# A minibinder and a GreA/GreB family elongation factor

The target was a GreA/GreB family elongation factor from Actinomycetes.

Target sequence: MSDQKDTVWMTAATLASLEAELEELGRRADADADRLREIELRDLIRRAEVGAKPDDGLVEPGMTVTVRFTRDGSEETFLLGSRELVKQGGQVDLDVYSPSSPLGAAITGRSVGETVSFAAPNGSTLEVAVVSAVPFG

Starting minibinder sequence: SPEAYRGTREMRELYGEMRKLFRVLTEEEREQLLTPEGEEKLLEWFAAPQLPAVAGDSRFQADFQLLYEEMKALEERKRRQ

Here is the predicted structure of the unmutated complex.
């Protein structure tokens, strides 16, 4: 039950980067800021989940999601994930939306075909349909 | 102009997201966001939930303010016809 809250999806490139940073900090002098960062890195690496998510149409971190705004029919495609944890090694990077953003939170846990609403910055209601959700990778 | 902005990669992406948001808003909703209170709401909408470790960074806040001022200027030019 709590296992899903304990893991943090990230790209393999990000995990490699975190591991390299941790190794570099281990060679430095004992500054307090470095020690706090080391603790953070050890926790992130311990919780890391890498690899493609199931191709089941469920919106979750690690999915490339396309949504359609009901108001004007426009579509947006992005990687759902924390920007700090989704380094991409390709020539072209996807836009990244956080699961904690209003749009990200509204669609997380939904499936392709669902329509959801969330608050715009001014408090008005925006609505999107989940058009596709496919594993990143 | 927006094309002249030289922020980080994150700021360029954020600017694009803000422009896409403004396209789906009504004119009245855009007017509400082109106020000092609206600037704070936009900051909370786009920056803090996505990048909480950076939202308090003075460089990020300064860059966001420049981005917001460019959006405000663009929208005000549109309204003057």
């Amino acid at each position: 039950m709590s296992d899903q809250k304990d893991t943090v999806w990230m790209t393999a490139a990000t995990l490699a980067s975190l591991e390299a940073e941790l190794e570099e900090l281990g060679r430095r002098a004992d500054a307090d800021a470095d020690r706090l960062r080391e603790i953070e890195l050890r926790d992130l690496i311990r919780r890391a989940e890498v690899g493609a998510k199931p191709d089941d149409g469920l919106v979750e971190p690690g999915m490339t999601v396309t949504v359609r705004f009901t108001r004007d029919g426009s579509e947006e495609t992005f990687l759902l994930g924390s920007r700090e944890l989704v380094k991409q090694g390709g020539q072209v990077d996807l836009d990244v939306y956080s699961p904690s953003s209003p749009l990200g939170a509204a669609i997380t846990g939904r499936s392709v075909g669902e329509t959801v609403s969330f608050a715009a910055p001014n408090g008005s209601t925006l609505e999107v349909a989940v058009v596709s959700a496919v594993p990143f990778g | 102009s927006p094309e002249a902005y030289r922020g980080t990669r994150e700021m360029r992406e954020l600017y694009g997201e803000m422009r896409k948001l403004f396209r789906v808003l009504t004119e009245e909703e855009r007017e509400q966001l082109l106020t000092p209170e609206g600037e704070e709401k936009l900051l909370e909408w786009f920056a803090a939930p996505q990048l909480p470790a950076v939202a308090g960074d003075s460089r990020f806040q300064a860059d966001f303010q420049l981005l917001y001022e460019e959006m405000k200027a663009l929208e005000e030019r549109k309204r003057r016809q």

All the structures and binding effects described here were predicted by computation, and none was measured.

## The binder's first two helices

We begin with p.Glu29Lys and p.Leu33Asn in the binder's second helix. This candidate was far inferior by the score to the starting design, our incumbent. Glu29 had formed a salt bridge with target Arg71 and a hydrogen bond with Ser124, while Leu33 had rested against target Pro121 and Asn122. The candidate could not be placed reliably, so we can only infer that a positive charge beside arginine, a lost nonpolar contact, or both were responsible.

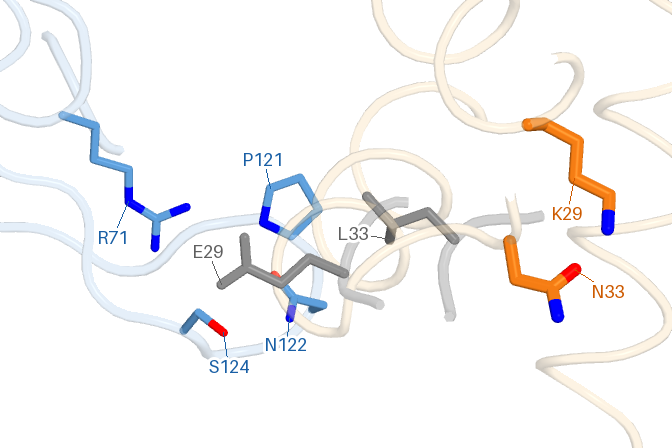
Mutations p.Glu29Lys and p.Leu33Asn, laid onto the earlier pose near target Arg71, Pro121, Asn122 and Ser124, with old side chains gray, new ones orange and target residues blue. Dashes in these pictures mark polar contacts in a single prediction; the text counts only contacts that most of the models share.

In the first helix, p.Glu13Gly with p.Glu17Gln came out about level, and the incumbent stayed. Both glutamates had formed salt bridges with target Arg83. Those disappeared and the binder shifted, although Gln17 still lay against target Tyr97. Perhaps the bridges were worth little, or their loss was offset by removing Glu13's charge from beside target Asp95.

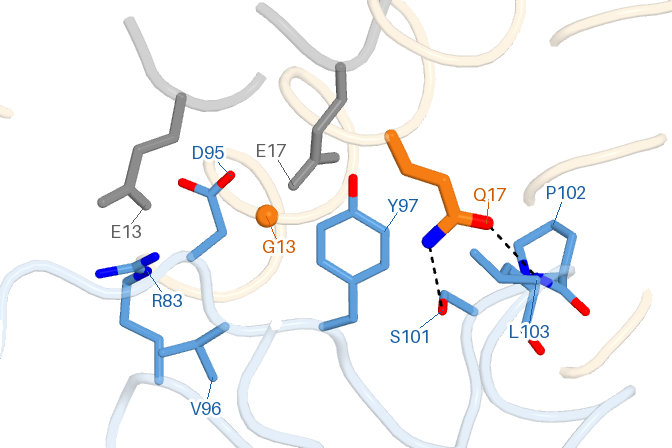
Mutations p.Glu13Gly and p.Glu17Gln, with target Arg83, Asp95, Val96 and Tyr97.

## Around target Pro121, Tyr97 and Asn122

The next candidate combined p.Leu25Phe, in the loop after the first helix, with p.Trp45Met in the third helix. By the score, it was far inferior. Trp45 had covered target Pro102 and the stretch from Phe118 to Pro121, whereas methionine reached only Pro121. Phe25 pressed against target Ala120 and Leu126, which leucine had merely grazed, and the binder moved. Losing a broad ring over this nonpolar patch was a plausible cost, but so was the added bulk in the loop.

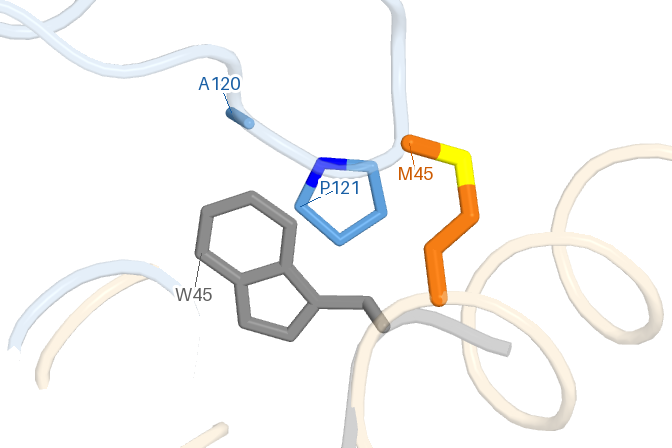
Mutation p.Trp45Met beside target Ala120 and Pro121, with the old binder laid onto the new pose.

Back in the first helix, p.Arg12Glu with p.Glu17Met proved superior by the score and became the incumbent. Position 12 had no persistent target contact before or after. Met17 gave up the salt bridge to target Arg83 but stayed against Tyr97, and binder Glu13 gained a hydrogen bond to the backbone of target Val96. A flexible, nonpolar side chain probably suited the aromatic ring, though we cannot divide the credit between the mutations.

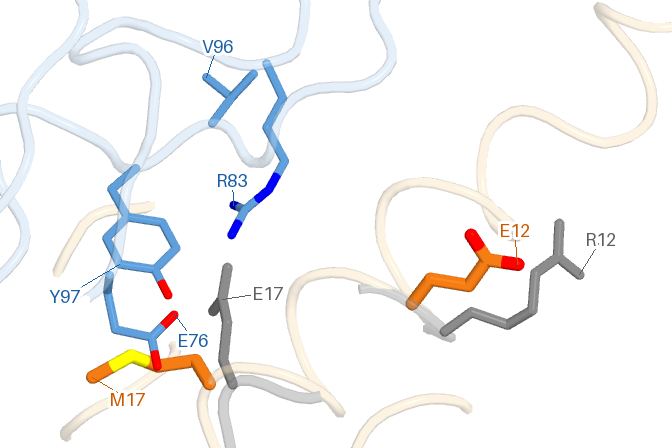
Mutations p.Arg12Glu and p.Glu17Met, with target Glu76, Arg83, Val96 and Tyr97.

Shortening an acid with p.Glu29Asp made essentially no difference to the score, so the incumbent remained. Aspartate lost the salt bridge to target Arg71, but kept the hydrogen bond to Ser124 and added one to Asn122. That bridge therefore seemed dispensable when a small acid could accept hydrogen bonds from its neighbours.

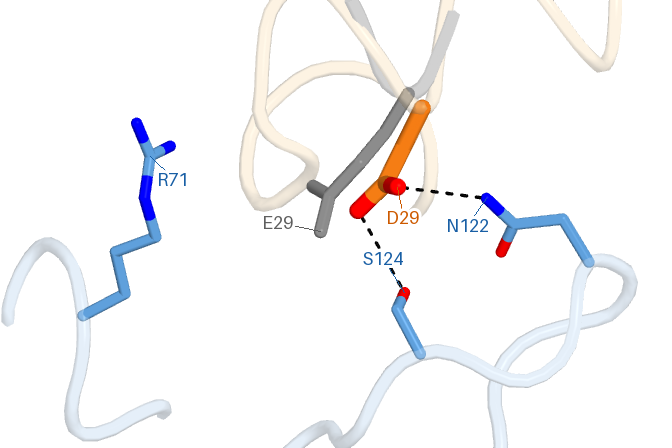
Mutation p.Glu29Asp, with target Arg71, Asn122 and Ser124.

Then came p.Trp45Tyr, which was superior by the score and was carried forward. Like tryptophan, tyrosine lay over target Pro102, Ala120 and Pro121 and hydrogen-bonded to the backbone of Ala119. It no longer touched target Phe118, which binder Leu21 now reached. The smaller ring may have let the surrounding side chains settle while preserving both the flat surface and the hydrogen bond donor.

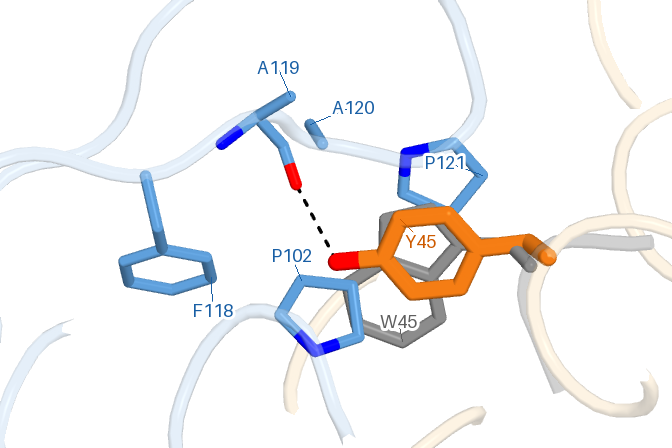
Mutation p.Trp45Tyr, with target Pro102, Phe118, Ala119, Ala120 and Pro121.

## The binder's loops and first helix

With p.Leu25Phe and p.Gln32Phe together, the candidate was far inferior by the score. Leu25 had only skimmed the target, while Phe25 leaned on target Ala120, Pro121 and Leu126. Phe32 still touched target Asn122, but could not make glutamine's hydrogen bond. Meanwhile binder Leu21, Val24 and Leu33 each lost a contact, suggesting that the new rings had displaced their neighbours.

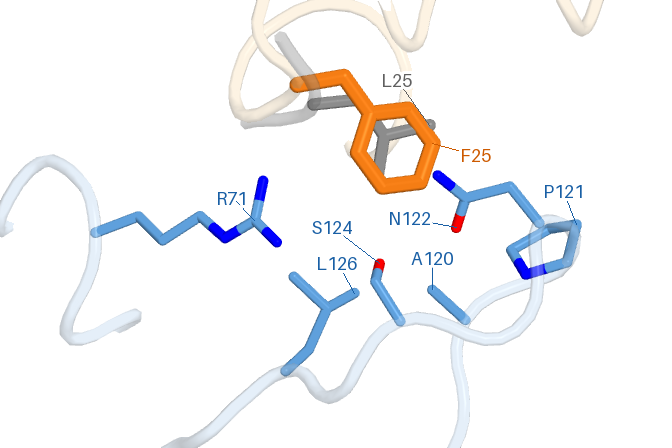
Mutation p.Leu25Phe, with target Arg71, Ala120, Pro121 and Leu126.

A single mutation in the first helix, p.Leu14Phe, also gave a candidate far inferior by the score. Neither side chain had a lasting contact with the target, so direct contacts did not explain it. Binder Met17 gained a contact with target Leu103, while binder Glu13 lost its hydrogen bond to target Val96. The ring may have disturbed the binder's own packing.

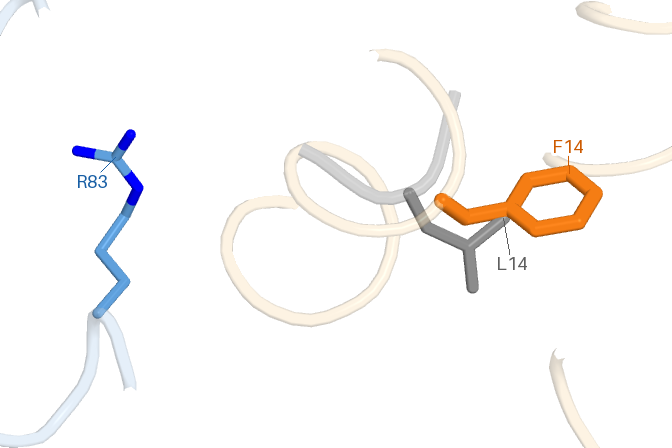
Mutation p.Leu14Phe, with target Arg83.

Pairing p.Leu25Tyr with p.Leu51Arg, in the loop after the third helix, left the design far inferior to the incumbent by the score. Tyr25 lay against target Ala120 and Leu126, while position 51 traded a glancing contact with target Glu84 for one with Ser100. Binder Leu21 again lost target Phe118, and the hydrogen bond to target Val96 went too. Crowding at position 25 would fit every aromatic candidate there, although each carried another mutation.

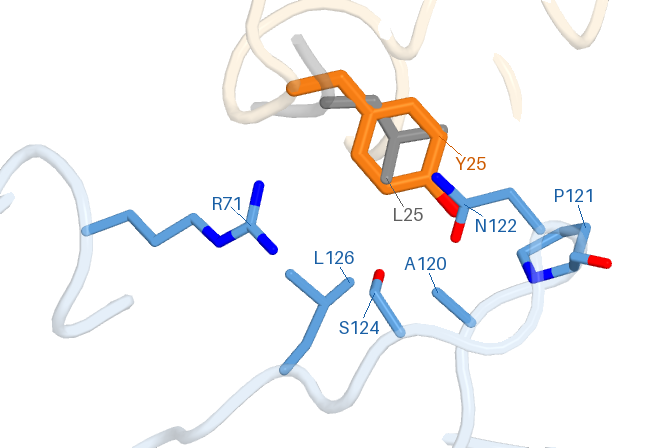
Mutation p.Leu25Tyr, with target Arg71, Ala120, Asn122 and Leu126.

What about p.Arg9Ala and p.Arg23Leu, toward opposite ends of the first helix? The score found them inferior. Arg9 had touched target Lys87, and alanine touched Arg83 instead. Arg23 had brushed target Asp72, whereas leucine made no sustained contact. Binder Glu13 also moved its hydrogen bond from the backbone of target Val96 to that of Ser98. Removing positive charges may have been unhelpful against this acidic target, though the lost arginine contacts were modest.

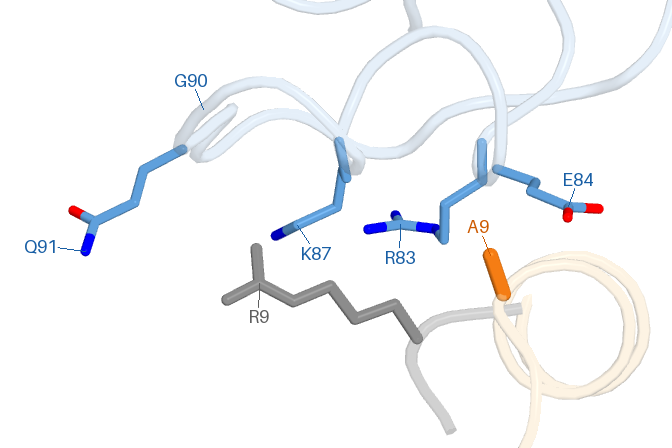
Mutation p.Arg9Ala, with target Arg83, Glu84, Lys87 and Gln91.

## Facing target Arg71 and Phe118

The combination of p.Glu29Tyr and p.Leu51Ser was far inferior by the score, and yielded no dependable binding arrangement. Glu29 had engaged target Arg71, Asn122 and Ser124, while Leu51 had scarcely reached target Glu84. That made a bulky, uncharged ring at the polar site the likelier cause, though the serine could have contributed.

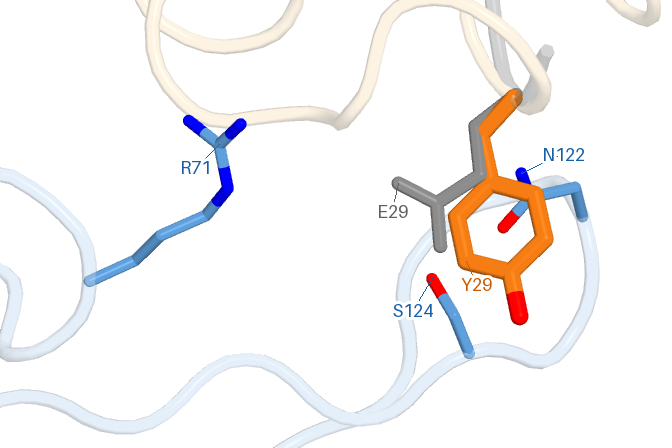
Mutation p.Glu29Tyr, with target Arg71, Asn122 and Ser124.

Next, p.Leu21Gln with p.Glu29Lys gave a candidate that the score rated far inferior. Again its position on the target was uncertain. Leu21, in the first helix, had nestled against target Phe118 and Pro121, where a polar amide would probably be poorly satisfied. Lysine would also replace the acid facing target Arg71 with a like charge. Either mutation might have sufficed.

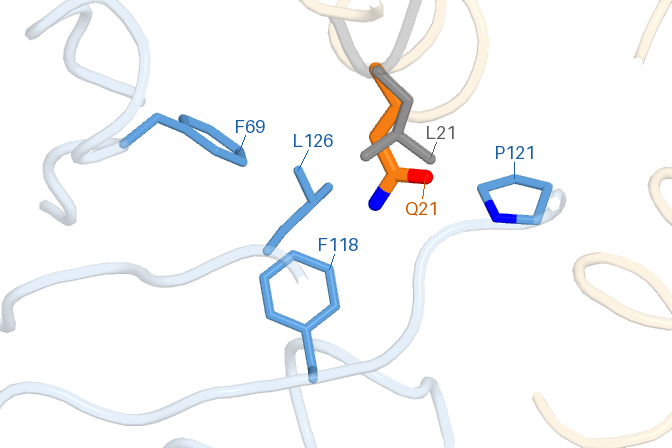
Mutation p.Leu21Gln, laid onto the earlier pose, with target Phe69, Phe118, Pro121 and Leu126.

Introducing p.Leu21Glu and p.Tyr45Arg produced a design far inferior by the score, with no trustworthy placement. Leucine and tyrosine had together covered target Pro102 and Phe118 through Pro121. Burying charges against that largely nonpolar surface would mean stripping away their water, a likely penalty even when the charges are opposite.

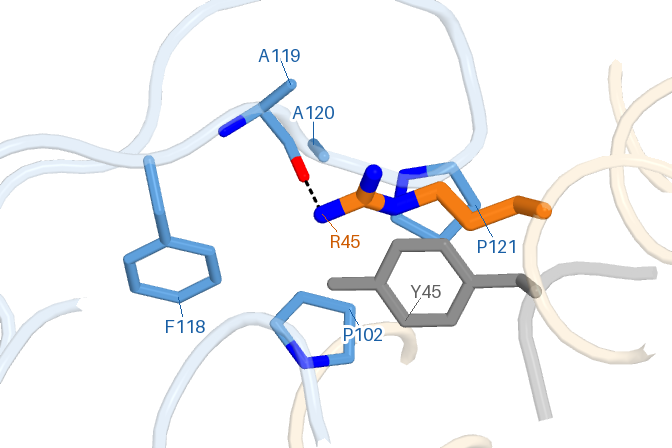
Mutation p.Tyr45Arg, with target Pro102, Phe118, Ala119, Ala120 and Pro121.

## The target's Val96 and Ala119 backbones

The candidate carrying p.Glu13Asp and p.Leu51Pro was superior by the score and took over as the incumbent. Asp13 kept glutamate's salt bridge to target Arg83 and its hydrogen bond to the Val96 backbone, though its charge sat near target Asp95. Pro51 gave up leucine's faint contact with target Glu84. These contacts offered no clear explanation. A shorter acid or a stiffer loop might have reduced the flexibility lost on binding.

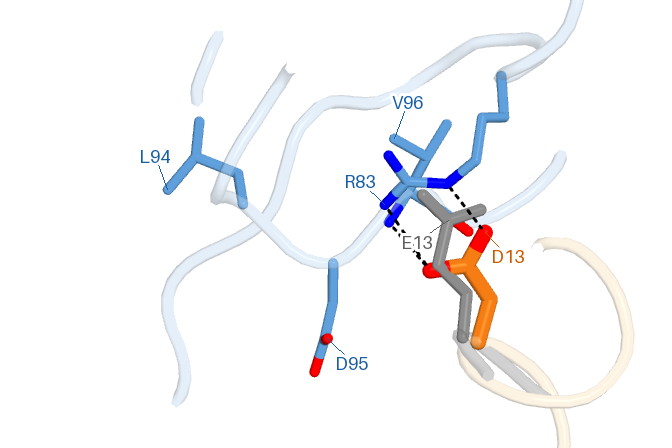
Mutation p.Glu13Asp, with target Arg83, Leu94, Asp95 and Val96.

Trimming side chains with p.Asp13Ala and p.Gln32Ala made the design inferior by the score. Ala13 only grazed the target, losing the Arg83 salt bridge and the Val96 hydrogen bond, and Ala32 lost glutamine's hydrogen bond to target Asn122. Those polar contacts probably helped collectively. Still, glycine at position 13 had been tolerated in an earlier pair, so we cannot call the acid essential.

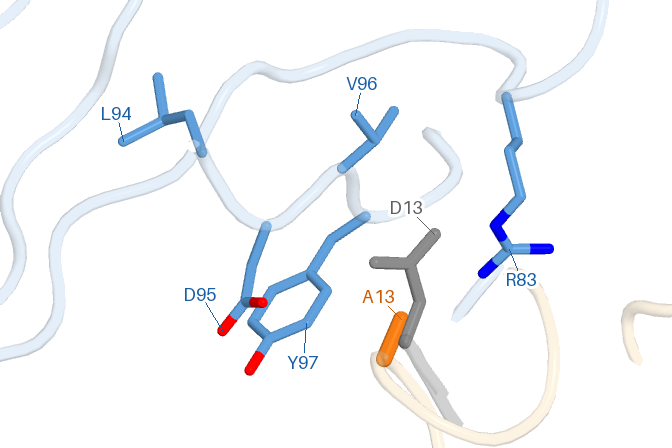
Mutation p.Asp13Ala, with target Arg83, Asp95, Val96 and Tyr97.

Restoring the original ring with p.Tyr45Trp left the score about unchanged, and the incumbent kept its tyrosine. Tryptophan reached target Phe118 again, while retaining the contacts with Pro102, Ala120 and Pro121 and the hydrogen bond to the Ala119 backbone. Tyrosine's earlier advantage thus appeared to depend on the rest of the binder.

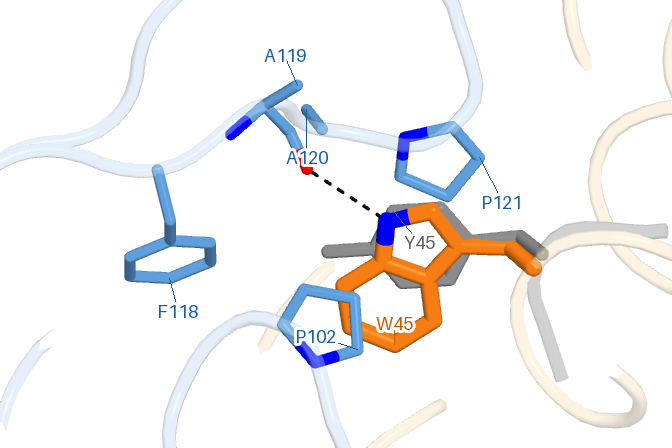
Mutation p.Tyr45Trp, with target Pro102, Phe118, Ala119, Ala120 and Pro121.

## The whole interface

The best design carried p.Arg12Glu, p.Glu13Asp, p.Glu17Met, p.Trp45Tyr and p.Leu51Pro. It was far superior to the start by the score, and its interface was predicted with confidence.

Final sequence: SPEAYRGTREMEDLYGMMRKLFRVLTEEEREQLLTPEGEEKLLEYFAAPQPPAVAGDSRFQADFQLLYEEMKALEERKRRQ

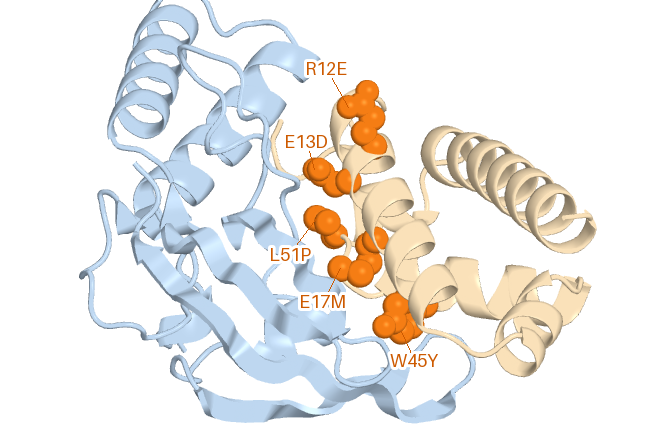
The final complex, with the target pale blue, the binder pale orange and the side chains that differ from the start shown as orange spheres.

So what did this target want? The predictions favored nonpolar cover around target Pro121. At binder position 45, that meant tyrosine or tryptophan, a ring able to hydrogen-bond to the target's Ala119 backbone. Binder Leu21, Leu33 and Leu42 surrounded the same proline, Val24 met target Phe69 and Leu126, and Met17 lay against target Tyr97 and Leu103.

Around that centre, the predictions favored polar partners: either acid at binder position 29 for the target's Asn122 and Ser124 loop, Gln32 for target Asn122, and, less firmly, Asp13 for target Arg83 and Val96. In the final model, binder Arg6 paired with target Glu84, and binder Lys20 and Arg23 with the acidic patch of target Asp72 and Glu76. Glu12 and Pro51 arrived in superior candidates without steady target contacts of their own.

The predictions disfavored phenylalanine at binder position 14. With the caution that these came only in pairs, they also argued against aromatic rings at 25, polar or charged residues at 21, lysine or tyrosine at 29, methionine or arginine at 45, and removing the arginines at 9 and 23.